The target is a bacterial protein containing a CdiI immunity protein domain. Its binding site is built from helices and loops, and mixes aromatic side chains with many acidic ones.

Target sequence: MTIPDHLRRHSTRQAIDALAARFDLPNHPGMQDWEWEVADPSRLDEFIAAYEAGGLSEDERFTLMETIIQSFEDGDQAPERDPRWAHVLGLLDRNVGLHGPSIWYWSAPENDARRETFRVSLTIRDVLAKHRAWLQR

The starting design is a helical minibinder of 69 residues: MTDEERLAKIREYFDDEFIDRYVERFRQRRTSPADMVRVLARILEKLGFPEPDASARVFAEVIRARLRQ

Structure prediction before any mutation:
């Protein structure tokens, strides 16, 4: 998968430290993909509420959204069956400038096989399609 | 790069303790093979590895071999 250069973005150490402290989440030197490591479907309400409450930096919002998306991916039910997922898709749709990297990554645009994509890809692809011209600029 | 060269760089950077921690996390999370490759690719890209997608596939084979033990 070749991501456009302007869509390359990673969580910063500062954002990870702040979020780990805020949510009392593990933050150890051995955690190389923190947002994957700490994803937790049972805390989705808390994560989403914190995203929407304001007061987070852009890096913190980017990092928290990655954890939110991963938490839906890890969940027992299909994301599209959870009303909270439709809400999160709206957040992505309205904030493409910040979440474009996540929209591209999680849509897995170079892999059309459903069995070889993320469970969240099915619906994130609608957001990608709506904003594709902007994302590919 | 060849897969042998990719494996060598992975083994040079990641010791057995690191690999075993991730094997256990993947086992606990029941991570699919596709998700495993994607997680490893993100890790390698963040660490500046060359060709992170190709290297992640090699890394995933190491992890999968240990998951079968």
């Amino acid at each position: 998968m070749t991501i456009p250069d302007h869509l390359r973005r990673h969580s910063t150490r500062q954002a990870i430290d702040a979020l780990a402290a805020r949510f009392d989440l593990p933050n150890h030197p051995g955690m190389q993909d923190w947002e994957w490591e700490v994803a937790d479907p049972s805390r989705l309400d808390e994560f989403i509420a914190a995203y929407e409450a304001g007061g987070l930096s852009e890096d913190e919002r980017f990092t928290l959204m990655e954890t939110i998306i991963q938490s839906f991916e890890d969940g027992d039910q299909a994301p599209e069956r959870d009303p909270r997922w439709a809400h999160v898709l709206g957040l992505l749709d309205r904030n493409v400038g910040l979440h474009g990297p996540s929209i591209w990554y999680w849509s897995a645009p170079e892999n059309d096989a459903r069995r070889e994509t993320f469970r969240v890809s099915l619906t994130i692809r609608d957001v990608l399609a709506k904003h594709r011209a902007w994302l590919q600029r | 790069m060849t897969d042998e060269e990719r494996l060598a760089k992975i083994r040079e950077y990641f010791d057995d303790e690191f690999i075993d921690r991730y094997v256990e996390r993947f086992r606990q999370r029941r991570t699919s093979p596709a998700d495993m490759v994607r997680v490893l690719a993100r890790i390698l890209e963040k660490l500046g590895f060359p060709e992170p997608d190709a290297s992640a596939r090699v890394f995933a084979e190491v992890i999968r071999a240990r998951l079968r033990q």

All structures and binding effects here are model predictions, so experiments might show something different. In the starting complex, binder helix 2 lies against target Q32, W36 and E37, while helix 3 reaches target H10, D33, E35, Y105 and F118. Each design is made from, and compared with, the best one so far, called the reference.

The first design makes R25L in helix 2, where the arginine rests against target W36. With this mutation, binding is predicted to go up. The leucine lies against both W36 and E37 of the target, although binder R42 loses its salt bridge to target E35. A compact nonpolar side chain probably suits the tryptophan better than a long charged one. This design becomes the reference.

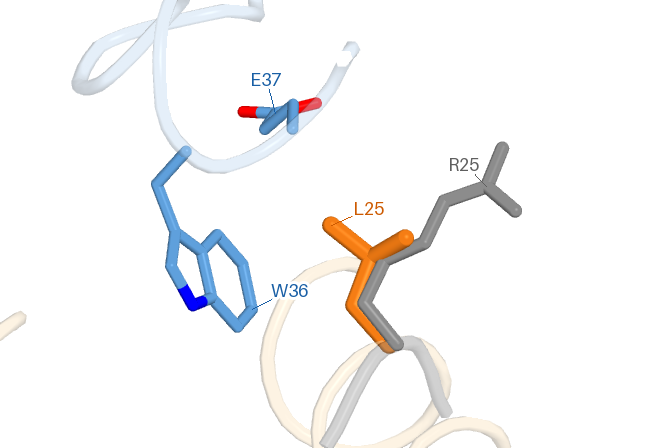
R25L beside target W36 and E37, with the old side chain in gray, the new one in orange and target residues in blue. Each close-up shows one of several predicted models, with close polar atoms joined by dashes; the text goes by what most predictions agree on, which may be fewer bonds.

Next, R21Y is paired with I43M. Binder R21, in helix 2, hydrogen-bonds to target H28 and the G30 backbone and forms a salt bridge with E37; binder I43, in helix 3, contacts target Q32 and D33. Against the reference, this design loses on predicted affinity. It has no reliable modelled pose, and either the removal of arginine's polar contacts or methionine's different shape could be responsible.

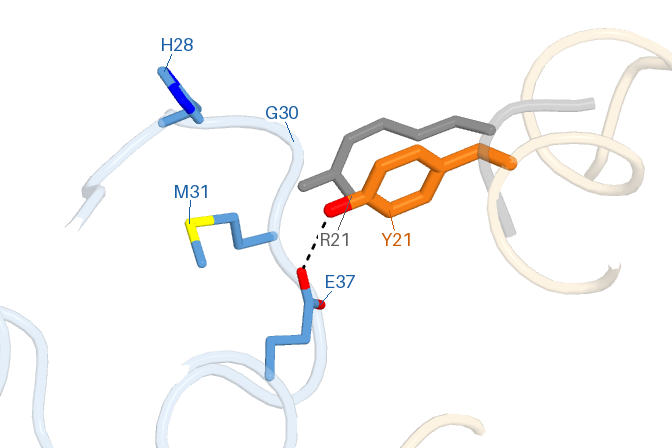
R21Y with target H28, G30, M31 and E37.

K46S and L47Y change neighbors in helix 3. The lysine leans on target H10 and forms salt bridges with D33 and E35, while the leucine only grazes target Q32. For this binder, the pair is expected to hinder binding. The new contacts are uncertain. Serine is uncharged and probably too short to reach the acids, but the bulky tyrosine may contribute too.

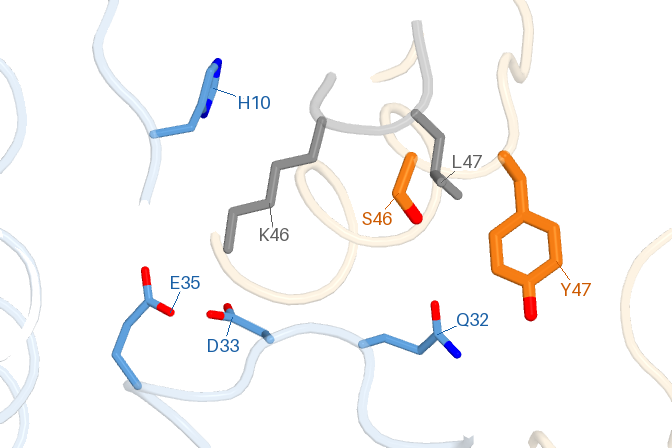
K46S and L47Y with target H10, Q32, D33 and E35.

L25Y and K46Y put tyrosines in place of the leucine on target W36 and E37 and the lysine by target H10, D33 and E35. If both are applied, computed binding falls sharply. No dependable pose emerges. The rings may crowd either site, and tyrosine lacks lysine's positive charge, but the two effects cannot be separated.

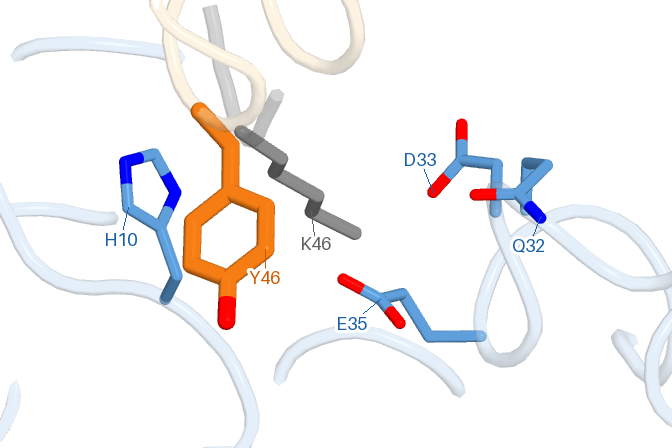
K46Y laid onto the reference pose, near target H10, Q32, D33 and E35.

R38L replaces a helix 3 arginine that, in the reference, touches target F118 and hydrogen-bonds to the backbone of target E116. This design loses heavily to the reference on predicted affinity, and its position on the target is unresolved. Leucine could still meet an aromatic ring, so the loss suggests that arginine's reach and polar tip matter here.

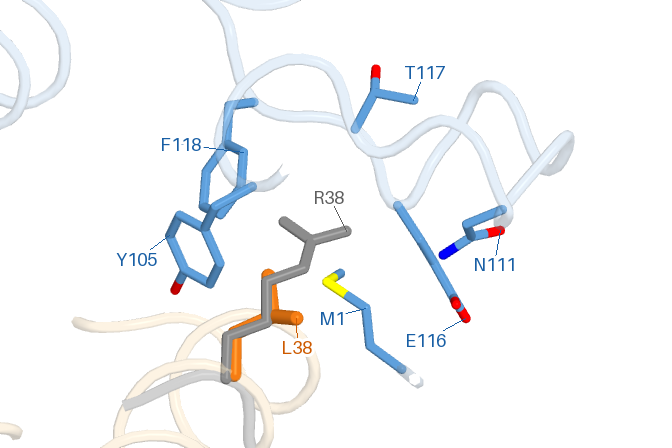
R38L overlaid on the reference pose, with target residues including Y105, E116 and F118.

R29K swaps one basic residue for another in helix 2. The arginine lies on target W36, hydrogen-bonds to its backbone and forms a salt bridge with target D74. For this binder, the mutation is modelled as binding-neutral. Lysine keeps these interactions and also touches target E37, so either side chain seems able to do the job. The reference is unchanged.

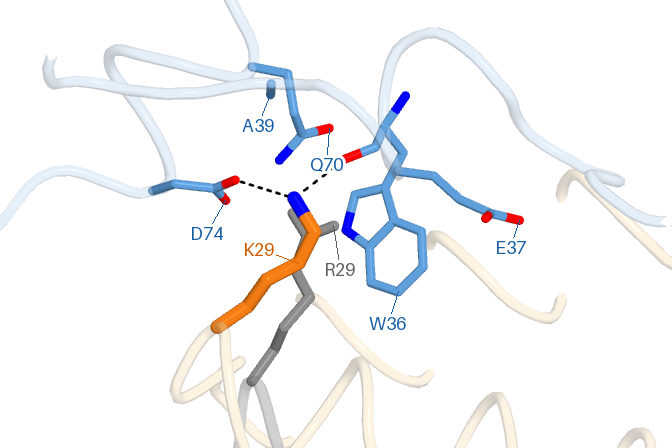
R29K among target W36, E37, A39, Q70 and D74.

F18A shortens a helix 2 residue resting on target Q32, while D53E lengthens a helix 4 residue that contacts target M1 and hydrogen-bonds to its backbone. If both are made, binding is predicted to go down. The binder cannot be placed with confidence. Alanine may leave a gap, or glutamate may misplace the hydrogen bond.

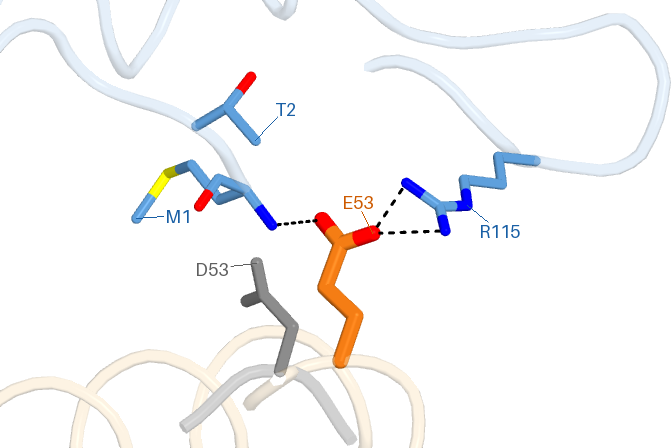
D53E near target M1, T2 and R115.

E45G removes a helix 3 side chain that forms a salt bridge with target R8 and lies against H10. Against the reference, this design ties on computed affinity and is set aside. Glycine only brushes target H10. Elsewhere, binder A34 meets target F118, and binder D35 gains a hydrogen bond to target Q70 while trading one like-charged target neighbor, E73, for another, D74. The bridge to R8 may be worth little, as is common when water competes for the charges.

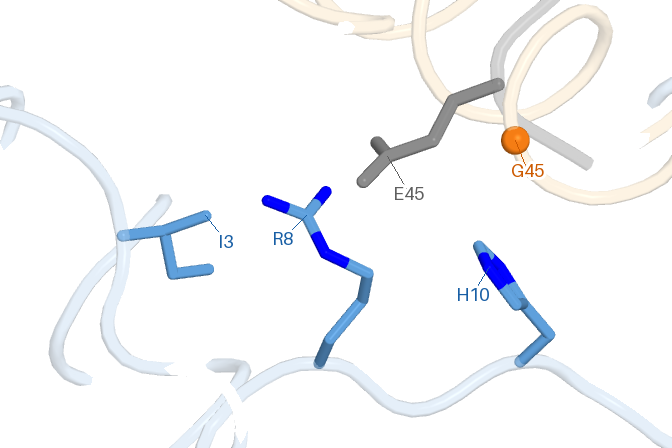
E45G beside target I3, R8 and H10.

K46G, on its own, removes the lysine that contacts target H10 and pairs with D33 and E35. For this binder, it is predicted to hinder binding severely, and no trustworthy pose is found. Glycine can loosen a helix, but together with the serine and tyrosine designs, this suggests that the acidic patch favors a long, positive side chain at binder position 46.

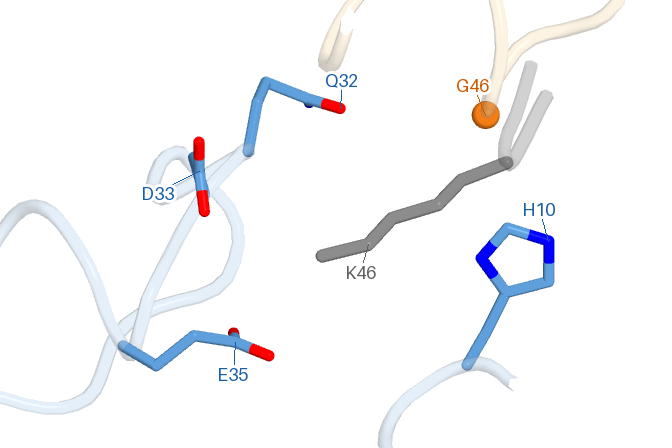
K46G with target H10, Q32, D33 and E35.

R29V and I43L alter the arginine linking target W36 and D74 and the isoleucine against target Q32 and D33. With both applied, expected binding drops steeply. The resulting geometry is uncertain. Valine's side chain can supply neither the hydrogen bond nor the salt bridge that lysine preserved, which is a plausible cause, though I43L may share the blame.

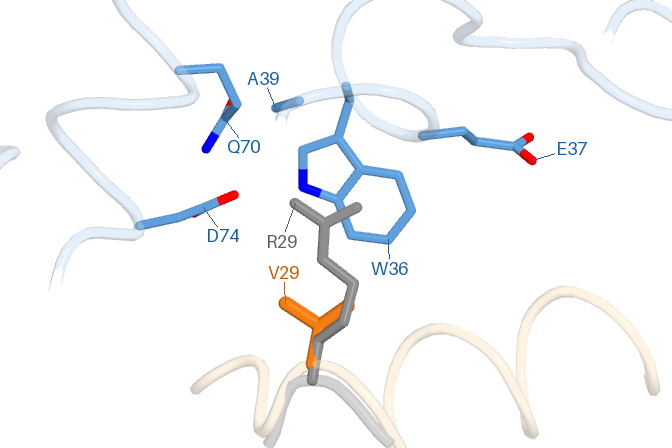
R29V laid onto the reference pose, with target residues including W36, E37 and D74.

R42Y changes a helix 3 arginine that forms salt bridges with target D33 and E66. Against the reference, the design loses by a wide margin on predicted affinity. Without a reliable pose, the reason is tentative: tyrosine gives up the charge pairing, and its rigid ring may fit too poorly to compensate.

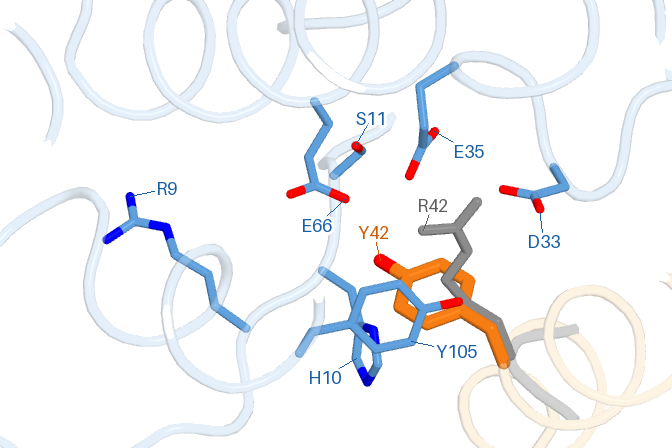
R42Y overlaid on the reference pose, with target residues including D33, E35, E66 and Y105.

R57E reverses a charge in helix 4, at a position with no lasting target contact. For this binder, it is computed to be binding-neutral. The glutamate makes no steady contact either, and binder R42 picks up some packing against target D33. Position 57 probably lies too far from the interface for its charge to matter, and the mutation is not kept.

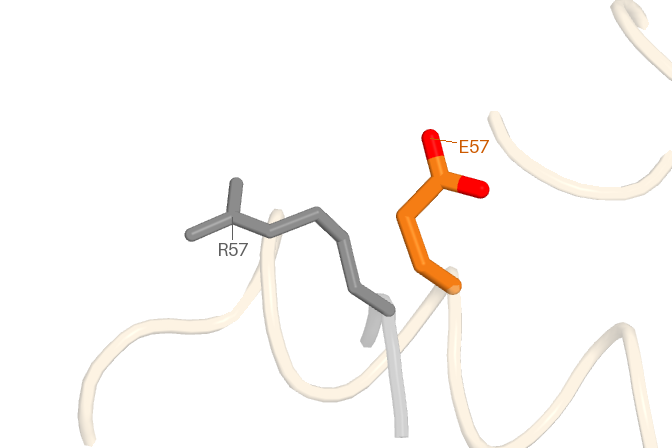
R57E, with no target residue close enough to be drawn.

R42I returns to the arginine that pairs with target D33 and E66. If isoleucine goes here, binding is predicted to go far down, and the binder's placement is again unclear. Isoleucine branches right next to the backbone, which may keep it from packing well enough to repay the lost salt bridges. The reference still carries only R25L.

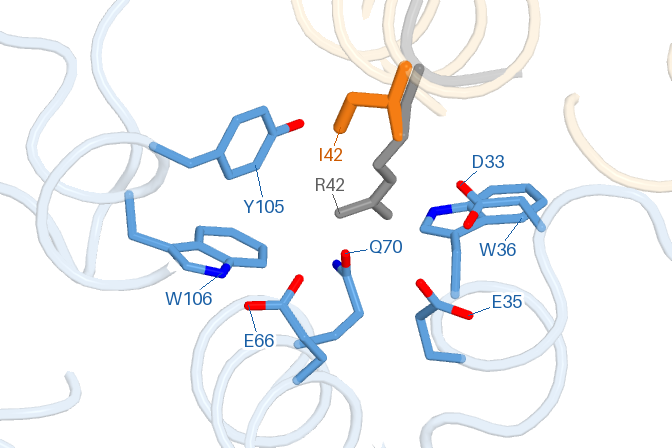
R42I laid onto the reference pose, with target residues including D33, W36, E66 and Y105.

R29K now comes with D35A. Binder R29 engages target W36 and D74, while binder D35, in helix 3, sits close to the like charge of target E73. Against the reference, this design wins by a large margin on predicted affinity. Lysine holds on to W36 and D74, alanine settles against target F118, and binder R30 gains a salt bridge to target D76. Binder E45 loses touch with target H10, and binder K46 loses its bridge to target E35. Since R29K alone was neutral, D35A is the likely driver, replacing charge repulsion with a small nonpolar contact. Both mutations enter the reference.

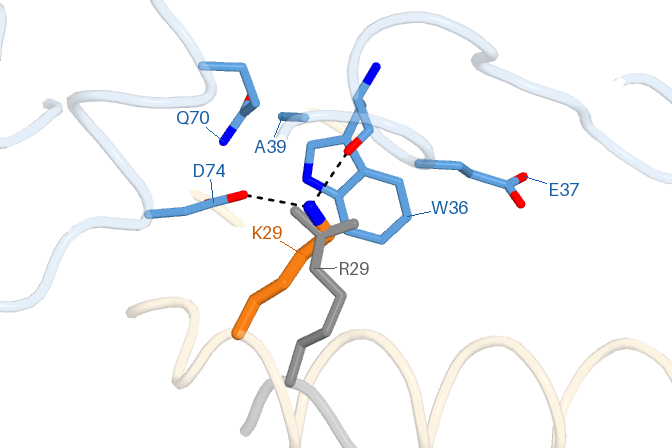
R29K with target W36, E37, A39, Q70 and D74.

A35L enlarges the alanine on target F118, and R42M replaces the arginine that bridges to target D33 and E66 and now also touches Y105. For this binder, the pair is expected to hinder binding greatly. No clear pose results. Leucine may be too large beside F118, methionine may be a poor substitute for arginine, or both.

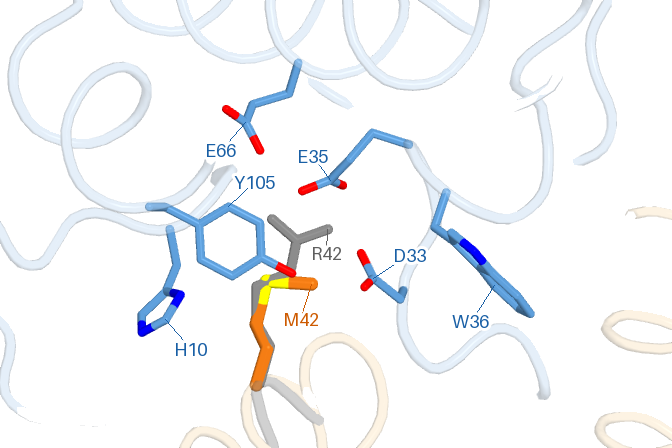
R42M overlaid on the reference pose, with target residues including D33, E35, E66 and Y105.

F18Q puts a polar amide in place of the helix 2 ring that rests on target Q32. With this mutation, modelled binding goes up. Glutamine only skims target G30, but binder I43 now reaches target W36, binder L47 meets target Q32, and binder K46 regains target E35. Binder Y22 loses its hydrogen bond to target E37. Removing the ring may let the helices seat better against this polar loop. F18Q joins the reference.

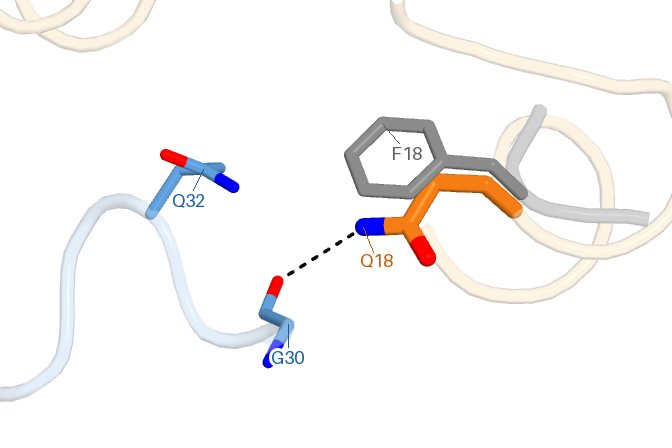
F18Q beside target G30 and Q32.

E45S shortens the glutamate that pairs with target R8. Against the reference, the design ties on expected affinity and is not carried forward. Serine has no persistent target contact, and binder R38 loses a hydrogen bond to target N111. As with glycine at this position, the salt bridge appears dispensable.

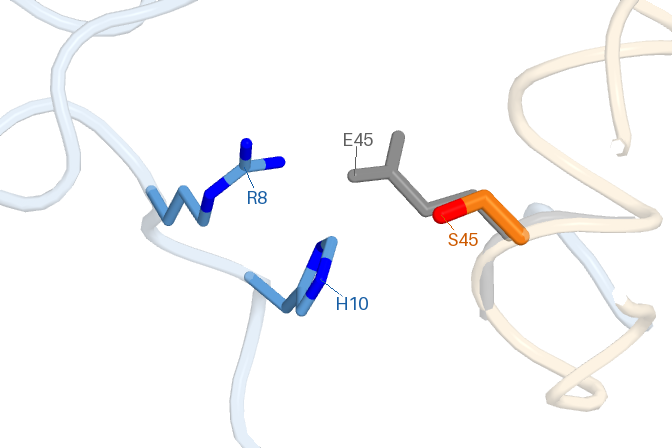
E45S near target R8 and H10.

Y22T and R42L change the helix 2 tyrosine lying on target W36 and the helix 3 arginine engaging target D33, E66 and Y105. For this binder, the pair is predicted to help binding. Threonine makes only glancing contact with W36, and leucine keeps the Y105 contact without the salt bridges. Binder R38 gains contact with target M1 and a hydrogen bond to the Y105 backbone, giving up the one to N111. Target Q32 gains a hydrogen bond with the backbone of binder Y13, while losing contact with binder I43 and L47.

Leucine suits helices and may fit against Y105 better than the earlier replacements, or the smaller residue at binder position 22 may let the interface resettle. Neither mutation is tested alone, so they share the credit and enter the reference together.

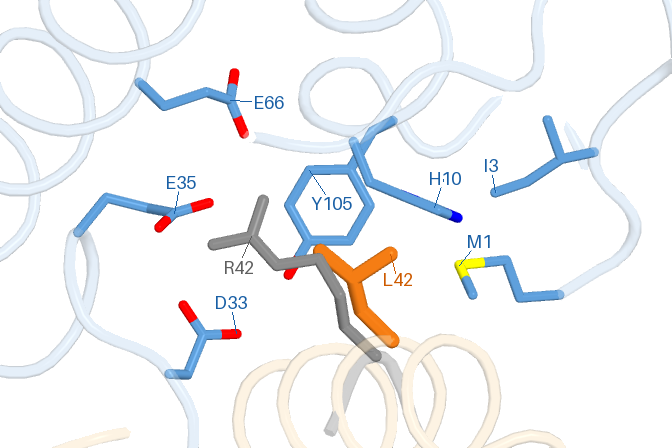
R42L among target residues including D33, E35, E66 and Y105.

L42P replaces that leucine, which sits against target Y105. If proline is introduced, computed binding falls sharply, and no credible pose remains. Proline lacks the backbone hydrogen that a helix needs for its hydrogen bonding, so it probably distorts helix 3 in the midst of the interface.

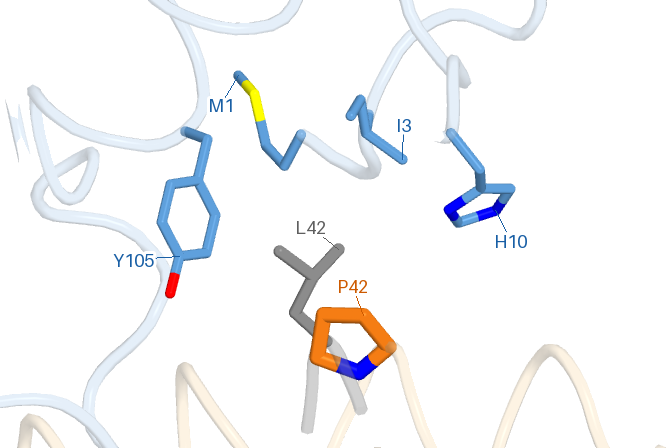
L42P with target M1, I3, H10 and Y105.

The best design overall carries F18Q, Y22T, R25L, R29K, D35A and R42L. Its modelled interface is confident, and it is predicted to bind far better than the start.

Final sequence: MTDEERLAKIREYFDDEQIDRTVELFRQKRTSPAAMVRVLALILEKLGFPEPDASARVFAEVIRARLRQ

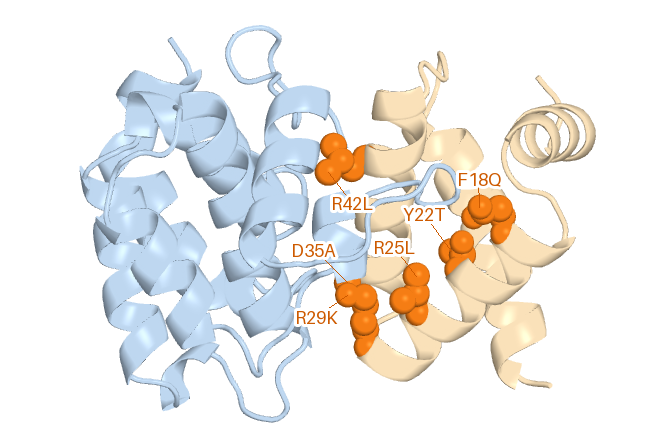
The whole final complex, with the target in pale blue, the binder in pale orange and side chains that differ from the start as orange spheres.

For this target, the predictions favor nonpolar packing on its aromatic residues, bordered by positive charges that meet its acids. Binder L25, F26 and V39 cover target W36, a small, uncharged binder A35 fits against target F118, and binder L42, in company with T22, rests on target Y105. Long basic side chains are favored at binder position 29, where lysine or arginine reaches target D74; at 38, where arginine spans target Y105, E110 and F118; and at 46, where lysine meets target D33 and E35. Binder R21 and R30 add salt bridges to target E37 and D76, respectively. Glutamine is preferred to phenylalanine at binder position 18, while positions 45 and 57 tolerate the changes tried.

The predictions argue against an acid at binder position 35, against stripping the basic side chains from 38 or 46, and against proline within helix 3. Position 42 calls for particular care: its charge can be given up, but among these designs that is favored only with leucine, and only alongside Y22T.